Student: The target is the Gnk2-homologous domain of cysteine-rich receptor-like protein kinase 46 from Arabidopsis thaliana.

Target sequence: IDVLGYICNNGTVSNEEAYRRSYQINLDAIRGDMRHVKFGTHEHGDPPERMYVLSQCVSDLSSDECSLCWSRATDLLSQCFPATGGWFHLDGCFVRADNYSF

Starting nanobody, numbered sequentially along the chain: QLQLVESGGGLVQPGGSLRLSCEASGFTFDYSSEGWYRQAPGKQRELVAFILDDGRTAYADSVKGRFTISRDNAKNTVYLQMNSLRPEDTAIYYCAKFILYRRGSPAEFYRYWGKGTPVTVSS

Structure prediction before any mutation:
């Protein structure tokens, strides 16, 4: 699954360790949804380290393809730290993260 | 059926400008993001610019400061203003539309591509 494009947000968080915990909890909460309904949202943390994540796969991917695409997209998200999040567009899935509700 | 039709491509001299349009027709969705992609001969398709449902935008580094994506929701149209064009901008430009999650219920994620509009930048 090819990366079509991504961008890290310009804004940064001051407590990267707390934000990385919020990231992991978001991933744990969303993982099952990505295997089943191929769409997941979750938020975790206290401001300004509250992370909001939205994830989507195209409907005709298999569960395994969706999980693989999502895993690659969230790896890109993790590389944006200490940025507040970003947009991660792969050929089959989309992930967006920010430190505010969207 | 949603259809995307690009227009505005053509031949232009280096330093010139073009404005690409992508008009969506057919059934429309409440929440979507749109993007412009390009593919030069022998190369992989690459992102040029995209615009999220909330209006935030992103650009490839190679076009920042020269290209601007915008959207007119009343016309179901997305634009790409291309200024200071260079020969390396030569490609077929495609618009794409991606359907995002609807509030209060999950929805299937759909992606739609236009047919493409060629842009050639040469003297």
């Amino acid at each position: 699954i090819d990366v079509l494009g991504y961008i890290c947000n310009n804004g940064t968080v001051s407590n990267e360790e707390a934000y990385r915990r919020s990231y992991q909890i978001n991933l744990d909460a969303i993982r099952g949804d990505m295997r089943h309904v191929k769409f997941g949202t979750h938020e975790h943390g206290d401001p300004p380290e509250r992370m909001y994540v939205l994830s989507q796969c195209v409907s005709d991917l298999s569960s395994d393809e969706c999980s693989l695409c999502w895993s690659r997209a969230t790896d890109l998200l993790s590389q944006c730290f200490p940025a507040t999040g970003g947009w991660f567009h792969l050929d089959g899935c989309f992930v967006r993260a920010d430190n505010y509700s969207f | 059926q949603l259809q995307l039709v690009e227009s505005g491509g053509g031949l232009v001299q280096p330093g010139g400008s073009l404005r690409l349009s992508c008009e969506a027709s057919g059934f429309t969705f409440d929440y979507s993001s749109e993007g412009w992609y390009r593919q030069a001969p022998g190369k992989q398709r690459e992102l040029v610019a995209f615009i999220l449902d909330d209006g935030r935008t992103a650009y490839a580094d190679s076009v920042k400061g020269r290209f601007t994506i915008s959207r007119d929701n009343a016309k179901n149209t997305v634009y790409l203003q291309m200024n200071s064009l260079r020969p390396e901008d030569t490609a077929i430009y495609y618009c794409a539309k991606f359907i995002l999650y609807r509030r209060g219920s999950p929805a299937e994620f759909y992606r739609y591509w236009g047919k493409g509009t060629p842009v050639t930048v040469s003297s």

Tutor: All the structures and binding effects here are computed predictions, not laboratory measurements.

Student: The first variant changes binder proline 106 to tyrosine and phenylalanine 109 to leucine, both in CDR3. Pro106 grazes target Phe39, while Phe109 lies against target Gln56, Cys57 and Val58 and shares a backbone hydrogen bond with Ser59. What happens?

Tutor: The pair is expected to hurt badly. The binder has no reliable placement, so contacts cannot show which substitution is responsible.

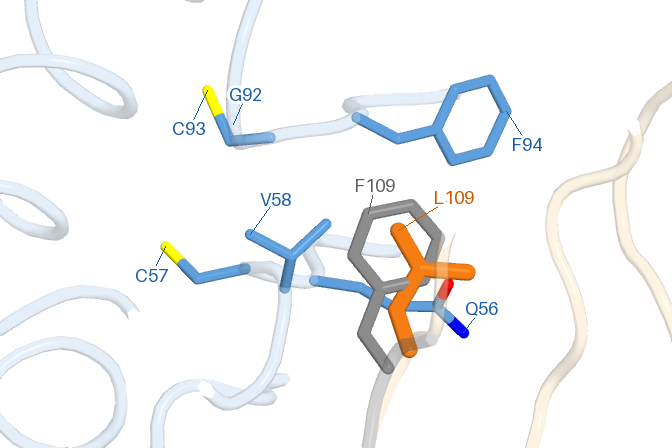
Phenylalanine 109 to leucine near target Gln56, Cys57 and Val58, with the old side chain gray, the new one orange and target residues blue. In every panel, a dashed line is a polar contact in that particular model; the discussion ignores those that don't recur across predictions.

Student: What about phenylalanine 50 to arginine, in CDR2? The ring rests on target Trp87.

Tutor: It scores far below the starting design, still our incumbent. No dependable binding mode emerges, perhaps because a flexible, charged side chain replaces an aromatic contact.

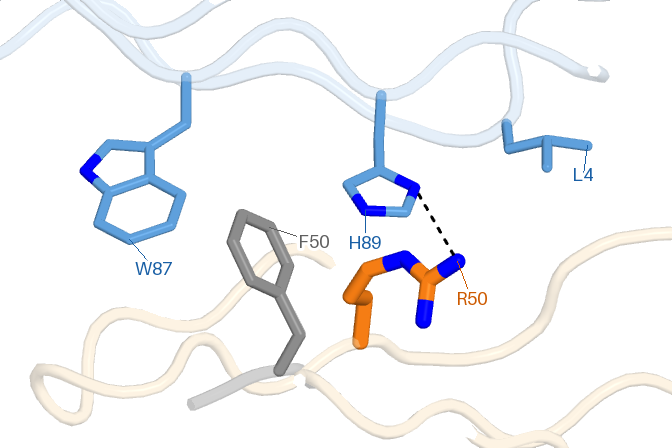
Phenylalanine 50 to arginine, with target Leu4, Trp87 and His89.

Student: Binder Arg56, in CDR2, touches target Trp87 and hydrogen-bonds to target Tyr100, but sits near the target's positive Arg96. How does arginine 56 to glutamate fare?

Tutor: It is a poorer predicted binder, with an uncertain placement. Arginine's contacts may be worth more than relief from the repulsion.

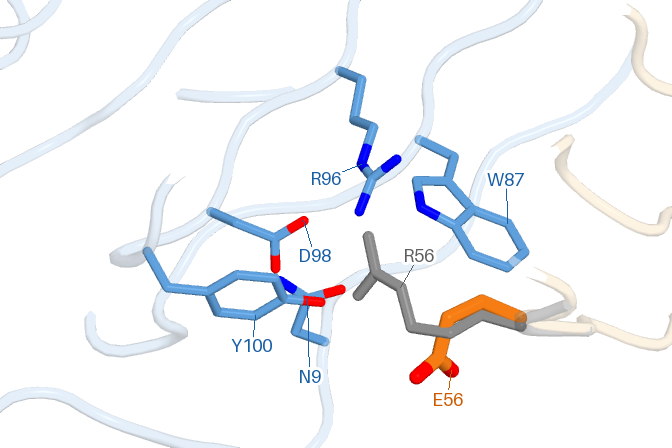
Arginine 56 to glutamate, overlaid on the incumbent's pose near target Trp87, Arg96 and Tyr100.

Student: And phenylalanine 50 to tryptophan, keeping an aromatic ring where the binder meets target Trp87?

Tutor: That is disfavored by the calculation, and no clear pose results. Aromatic character alone seems insufficient, so size or shape may matter.

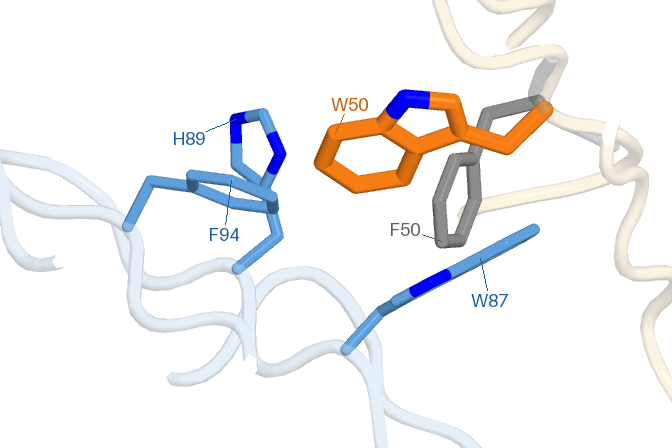
Phenylalanine 50 to tryptophan, overlaid on the incumbent's pose near target Trp87, His89 and Phe94.

Student: What of arginine 56 to methionine, which removes the charge beside target Trp87, Arg96 and Tyr100?

Tutor: It is expected to be a weaker binder and cannot be placed reliably. Neither reversing nor removing the charge helps, which suggests that arginine contributes something, possibly its hydrogen bonding.

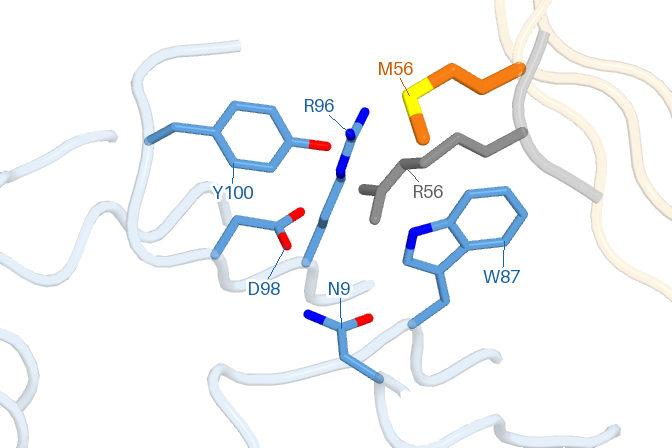
Arginine 56 to methionine, with target Trp87, Arg96 and Tyr100.

Student: In CDR3, Arg111 contacts target Val58 and forms a salt bridge with target Asp91. What does arginine 111 to tyrosine do?

Tutor: It is expected to help, and this variant becomes the incumbent. Tyr111 nestles against target Leu4, Leu90, Asp91 and Gly92, hydrogen-bonding to the backbone of Leu90, Gly92 and Cys93. A rigid ring tipped with a hydroxyl probably suits this site better than a charge.

The binder also shifts. Its Ser33 gains a hydrogen bond to target His89 and its Leu100 meets target Trp87, while its Arg56 leaves target Trp87 and Arg96.

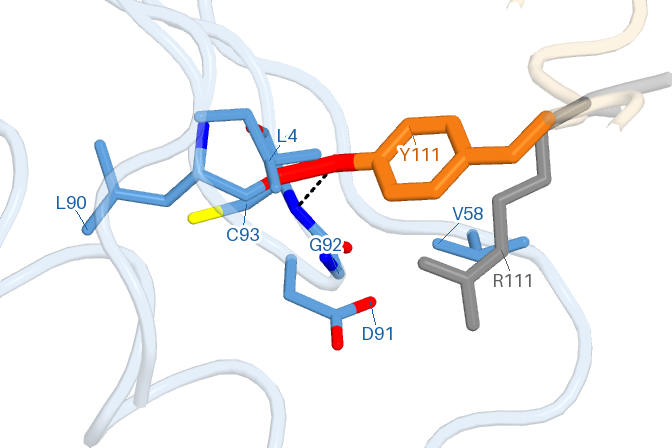
Arginine 111 to tyrosine, with target Leu4, Val58 and Leu90 through Cys93.

Student: Binder Arg56 now touches target Ile7 and hydrogen-bonds to target Asn9. Suppose we change arginine 56 to asparagine, together with the backbone-bonding tyrosine 111 to tryptophan?

Tutor: That scores far below the incumbent. In a shifted pose, Trp111 lies against target His89 without the backbone bonds, and Asn56 only brushes target Arg96 and Tyr100. Lost hydrogen bonds at either position could be responsible.

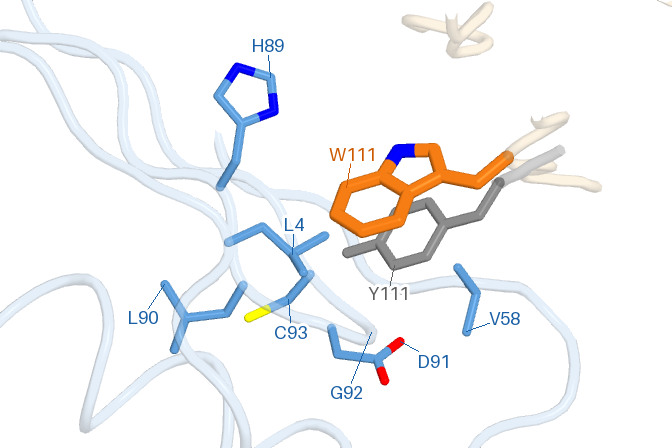
Tyrosine 111 to tryptophan, with target Leu4, His89, Leu90 and Cys93.

Student: How about tyrosine 101 to methionine? This CDR3 ring sits against target Phe39 and Gln56.

Tutor: It is a poorer predicted binder. Methionine keeps the contact with target Gln56 but loses Phe39, so the meeting of two aromatic rings probably matters.

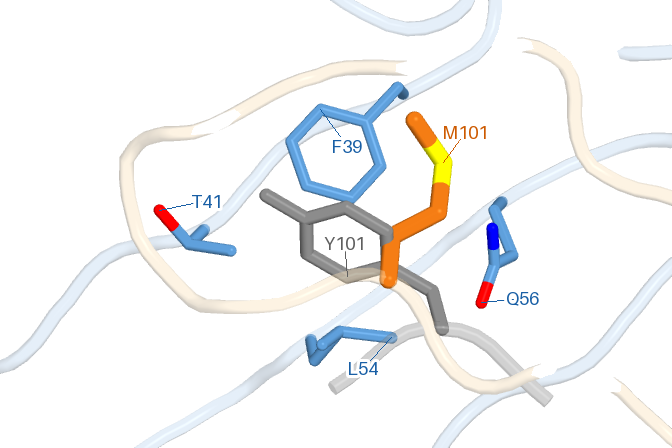
Tyrosine 101 to methionine, with target Phe39, Leu54 and Gln56.

Student: Tyr110, also in CDR3, makes only glancing contact with target Ser59. What follows from tyrosine 110 to proline?

Tutor: It is strongly disfavored by the calculation. Pro110 reaches target Gln56, but the binder moves, losing hydrogen bonds to target Leu4 and Asn9. A new salt bridge from binder Arg102 to target Glu43 does not compensate. Proline restricts the backbone and may reshape the loop.

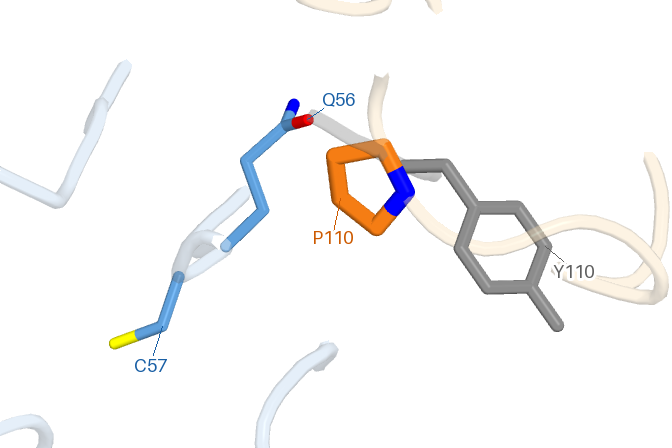
Tyrosine 110 to proline near target Gln56 and Cys57, with the incumbent overlaid on the new pose.

Student: Next come serine 33 to asparagine, in CDR1, and phenylalanine 109 to leucine. Ser33 hydrogen-bonds to target His89, and Phe109 covers target Gln56, Cys57, Val58, Cys93 and Phe94. How do they fare?

Tutor: The variant scores above the incumbent, and both substitutions carry forward. Asn33 keeps the hydrogen bond and reaches target Trp87, while Leu109 retains all those contacts but Gln56. Binder Arg45 gains a salt bridge to target Asp91, and binder Ala107 meets target Phe39 and Gln56.

Asparagine's extra reach may help, but neither substitution is isolated. Leu109 also appeared in the first variant, so its partner and background seem to matter.

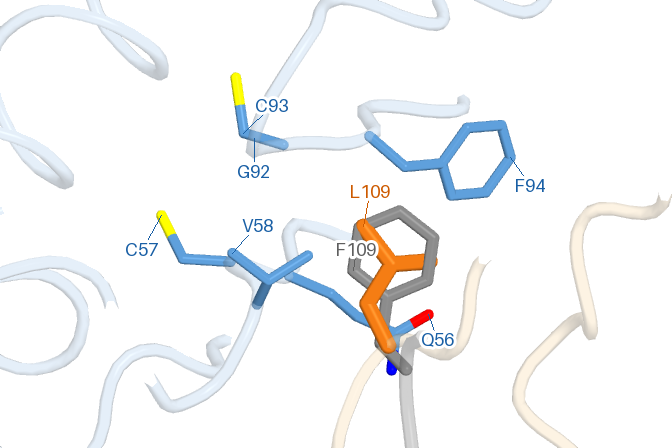
Phenylalanine 109 to leucine, with target Cys57, Val58, Cys93 and Phe94.

Student: What about arginine 56 to valine? The arginine still hydrogen-bonds to target Asn9.

Tutor: It is expected to be a much weaker binder. Val56 merely skims target Arg96 and Tyr100, and the pose changes, breaking the salt bridge to target Asp91 and pulling binder Leu52 off target Ile7. Arginine's long polar reach may help hold the orientation.

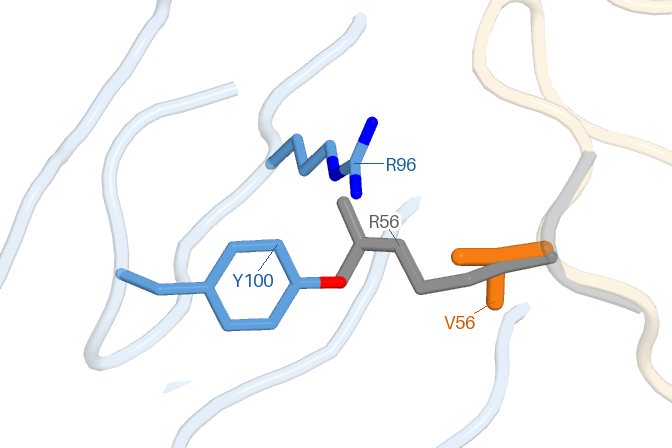
Arginine 56 to valine near target Arg96 and Tyr100, with the incumbent overlaid on the new pose.

Student: And asparagine 33 to aspartate, where the amide touches target Trp87 and bonds to target His89?

Tutor: That is expected to hurt. Both interactions survive, so the local contacts do not explain it, although the binder's framework Trp113 loses touch with target Leu4. Partly burying a negative charge is one possible cost.

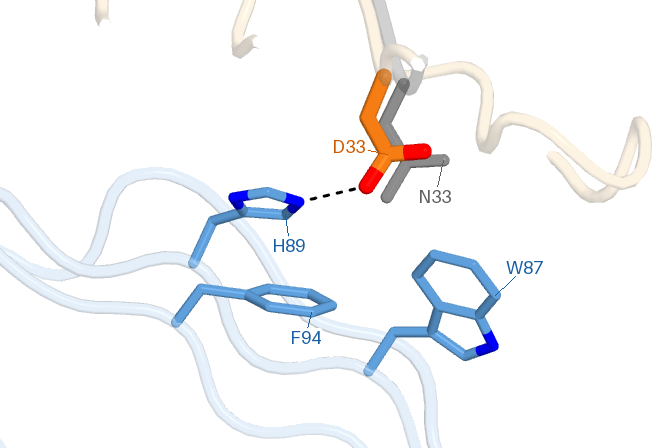
Asparagine 33 to aspartate, with target Trp87, His89 and Phe94.

Student: Consider arginine 56 to lysine with tyrosine 111 to asparagine. Arg56 bonds to target Asn9, while Tyr111 touches target Leu4 and bonds to the backbone of Leu90 and Cys93.

Tutor: This is a far poorer predicted binder, with an altered pose. Lys56 keeps the bond but lies near the like charge of target Arg96, and Asn111 hardly engages the tyrosine's site. Asparagine may be too short, though the two effects cannot be separated.

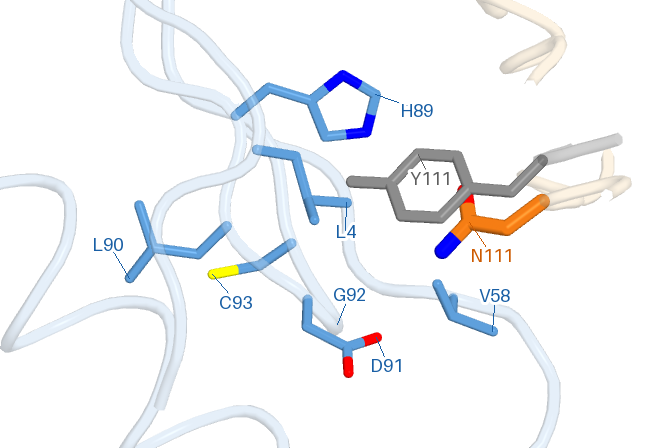
Tyrosine 111 to asparagine, with target Leu4, Val58 and His89 through Cys93.

Student: In CDR2, Leu52 rests against target Ile7 and Trp87. What does leucine 52 to tyrosine do?

Tutor: It scores far below the incumbent. Tyrosine touches the same two residues, so the contacts leave this unexplained. A larger, more polar side chain may fit less comfortably.

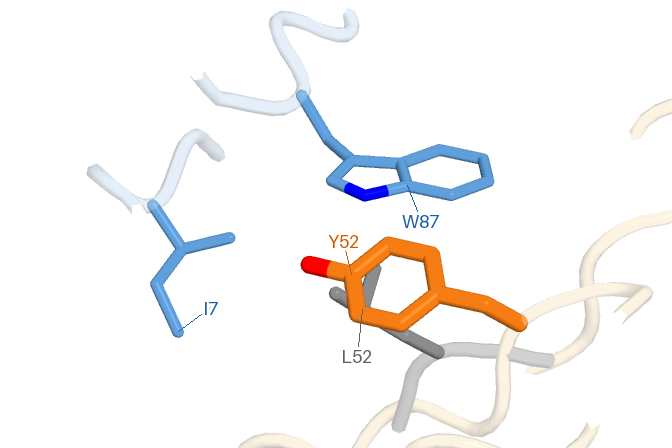
Leucine 52 to tyrosine, with target Ile7 and Trp87.

Student: In CDR3, Leu100 rests against target Trp87 and Phe94. What about leucine 100 to phenylalanine?

Tutor: It is favored by the calculation and becomes the incumbent. Phe100 has the same aromatic neighbors, and its flat ring plausibly fits them more fully. Binder Asn33 adds packing against target His89, binder Phe50 meets target Gly5, and the backbone hydrogen bond to target Gln56 passes from binder Ala107 to Tyr101.

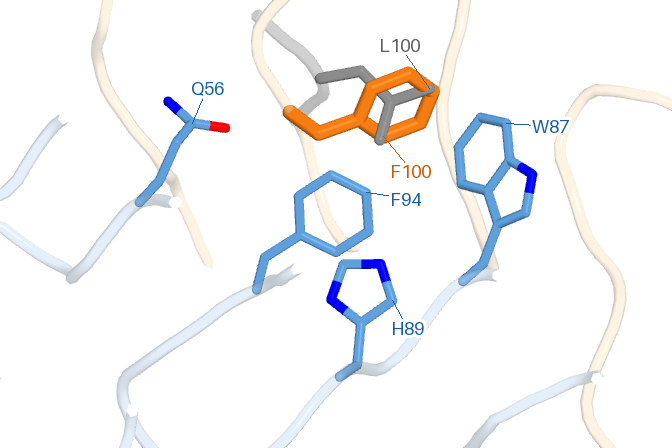
Leucine 100 to phenylalanine, with target Trp87, His89 and Phe94.

Student: Take phenylalanine 98 to lysine with tyrosine 101 to valine, both in CDR3. Phe98 contacts target Leu4 and His89. Tyr101 contacts target Phe39 and Leu54, besides making that backbone bond.

Tutor: Together they are expected to hurt greatly, and no trustworthy pose emerges. A charge beside target Leu4 or a missing ring beside target Phe39 could each contribute.

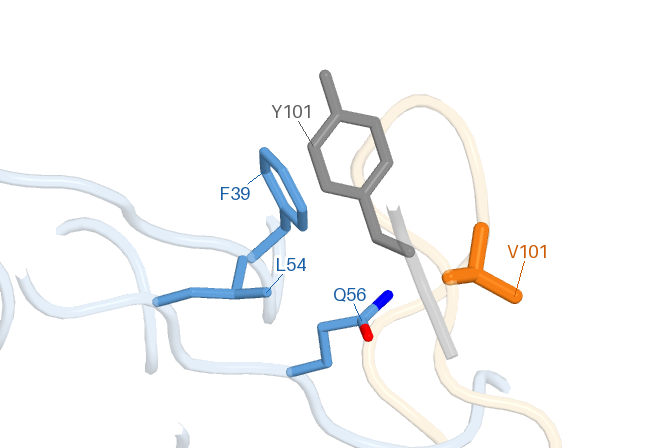
Tyrosine 101 to valine, overlaid on the incumbent's pose near target Phe39, Leu54 and Gln56.

Student: What of tyrosine 101 to asparagine with arginine 103 to tyrosine? Tyr101 has those same contacts, and Arg103, further along CDR3, just brushes target Ser101 and Phe102.

Tutor: The pair is strongly disfavored by the calculation. Asn101 scarcely reaches target Gln56, Tyr103 finds no lasting partner, and binder Arg102 comes near the target's positive Arg96. Losing the ring at 101 is a plausible cause, consistent with the methionine variant, but it is not isolated here.

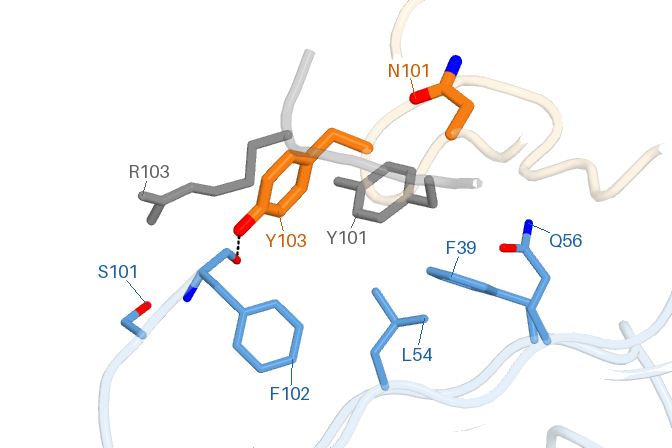
Tyrosine 101 to asparagine and arginine 103 to tyrosine, with target Phe39, Leu54, Gln56, Ser101 and Phe102.

Student: Which design is best overall?

Tutor: The one carrying serine 33 to asparagine, leucine 100 to phenylalanine, phenylalanine 109 to leucine and arginine 111 to tyrosine. It is a far better predicted binder than the start, with a confidently modelled interface.

Its sequence is: QLQLVESGGGLVQPGGSLRLSCEASGFTFDYSNEGWYRQAPGKQRELVAFILDDGRTAYADSVKGRFTISRDNAKNTVYLQMNSLRPEDTAIYYCAKFIFYRRGSPAELYYYWGKGTPVTVSS

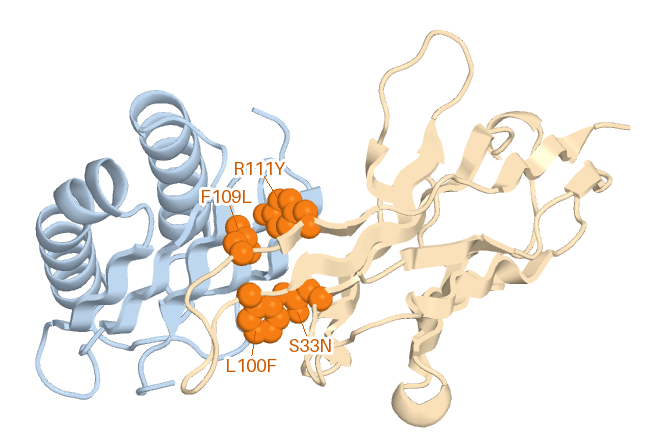
The whole final complex, with the target pale blue, the binder pale orange and side chains that differ from the start as orange spheres.

Student: So what does this target want from a binder?

Tutor: The predictions favor well-fitted hydrophobic side chains across its strands, supported by hydrogen bonds. CDR3 carries much of the interface. Tyrosine at 111 reaches the backbone of target Leu90 and Cys93, phenylalanine at 100 meets target Trp87 and Phe94, and tyrosine at 101 covers target Phe39 and Leu54. Binder Phe98 and Leu109 add nonpolar packing, though neither position was changed alone.

In the other loops, the calculation prefers neutral asparagine to aspartate at 33, beside target His89. It also favors keeping phenylalanine at 50, leucine at 52 against target Ile7 and Trp87, and arginine at 56 reaching target Asn9.

The predictions argue against charge at 33 or 50, bulkier rings at 50 or 52, proline at 110, and replacing binder Arg56, Tyr101 or Tyr111.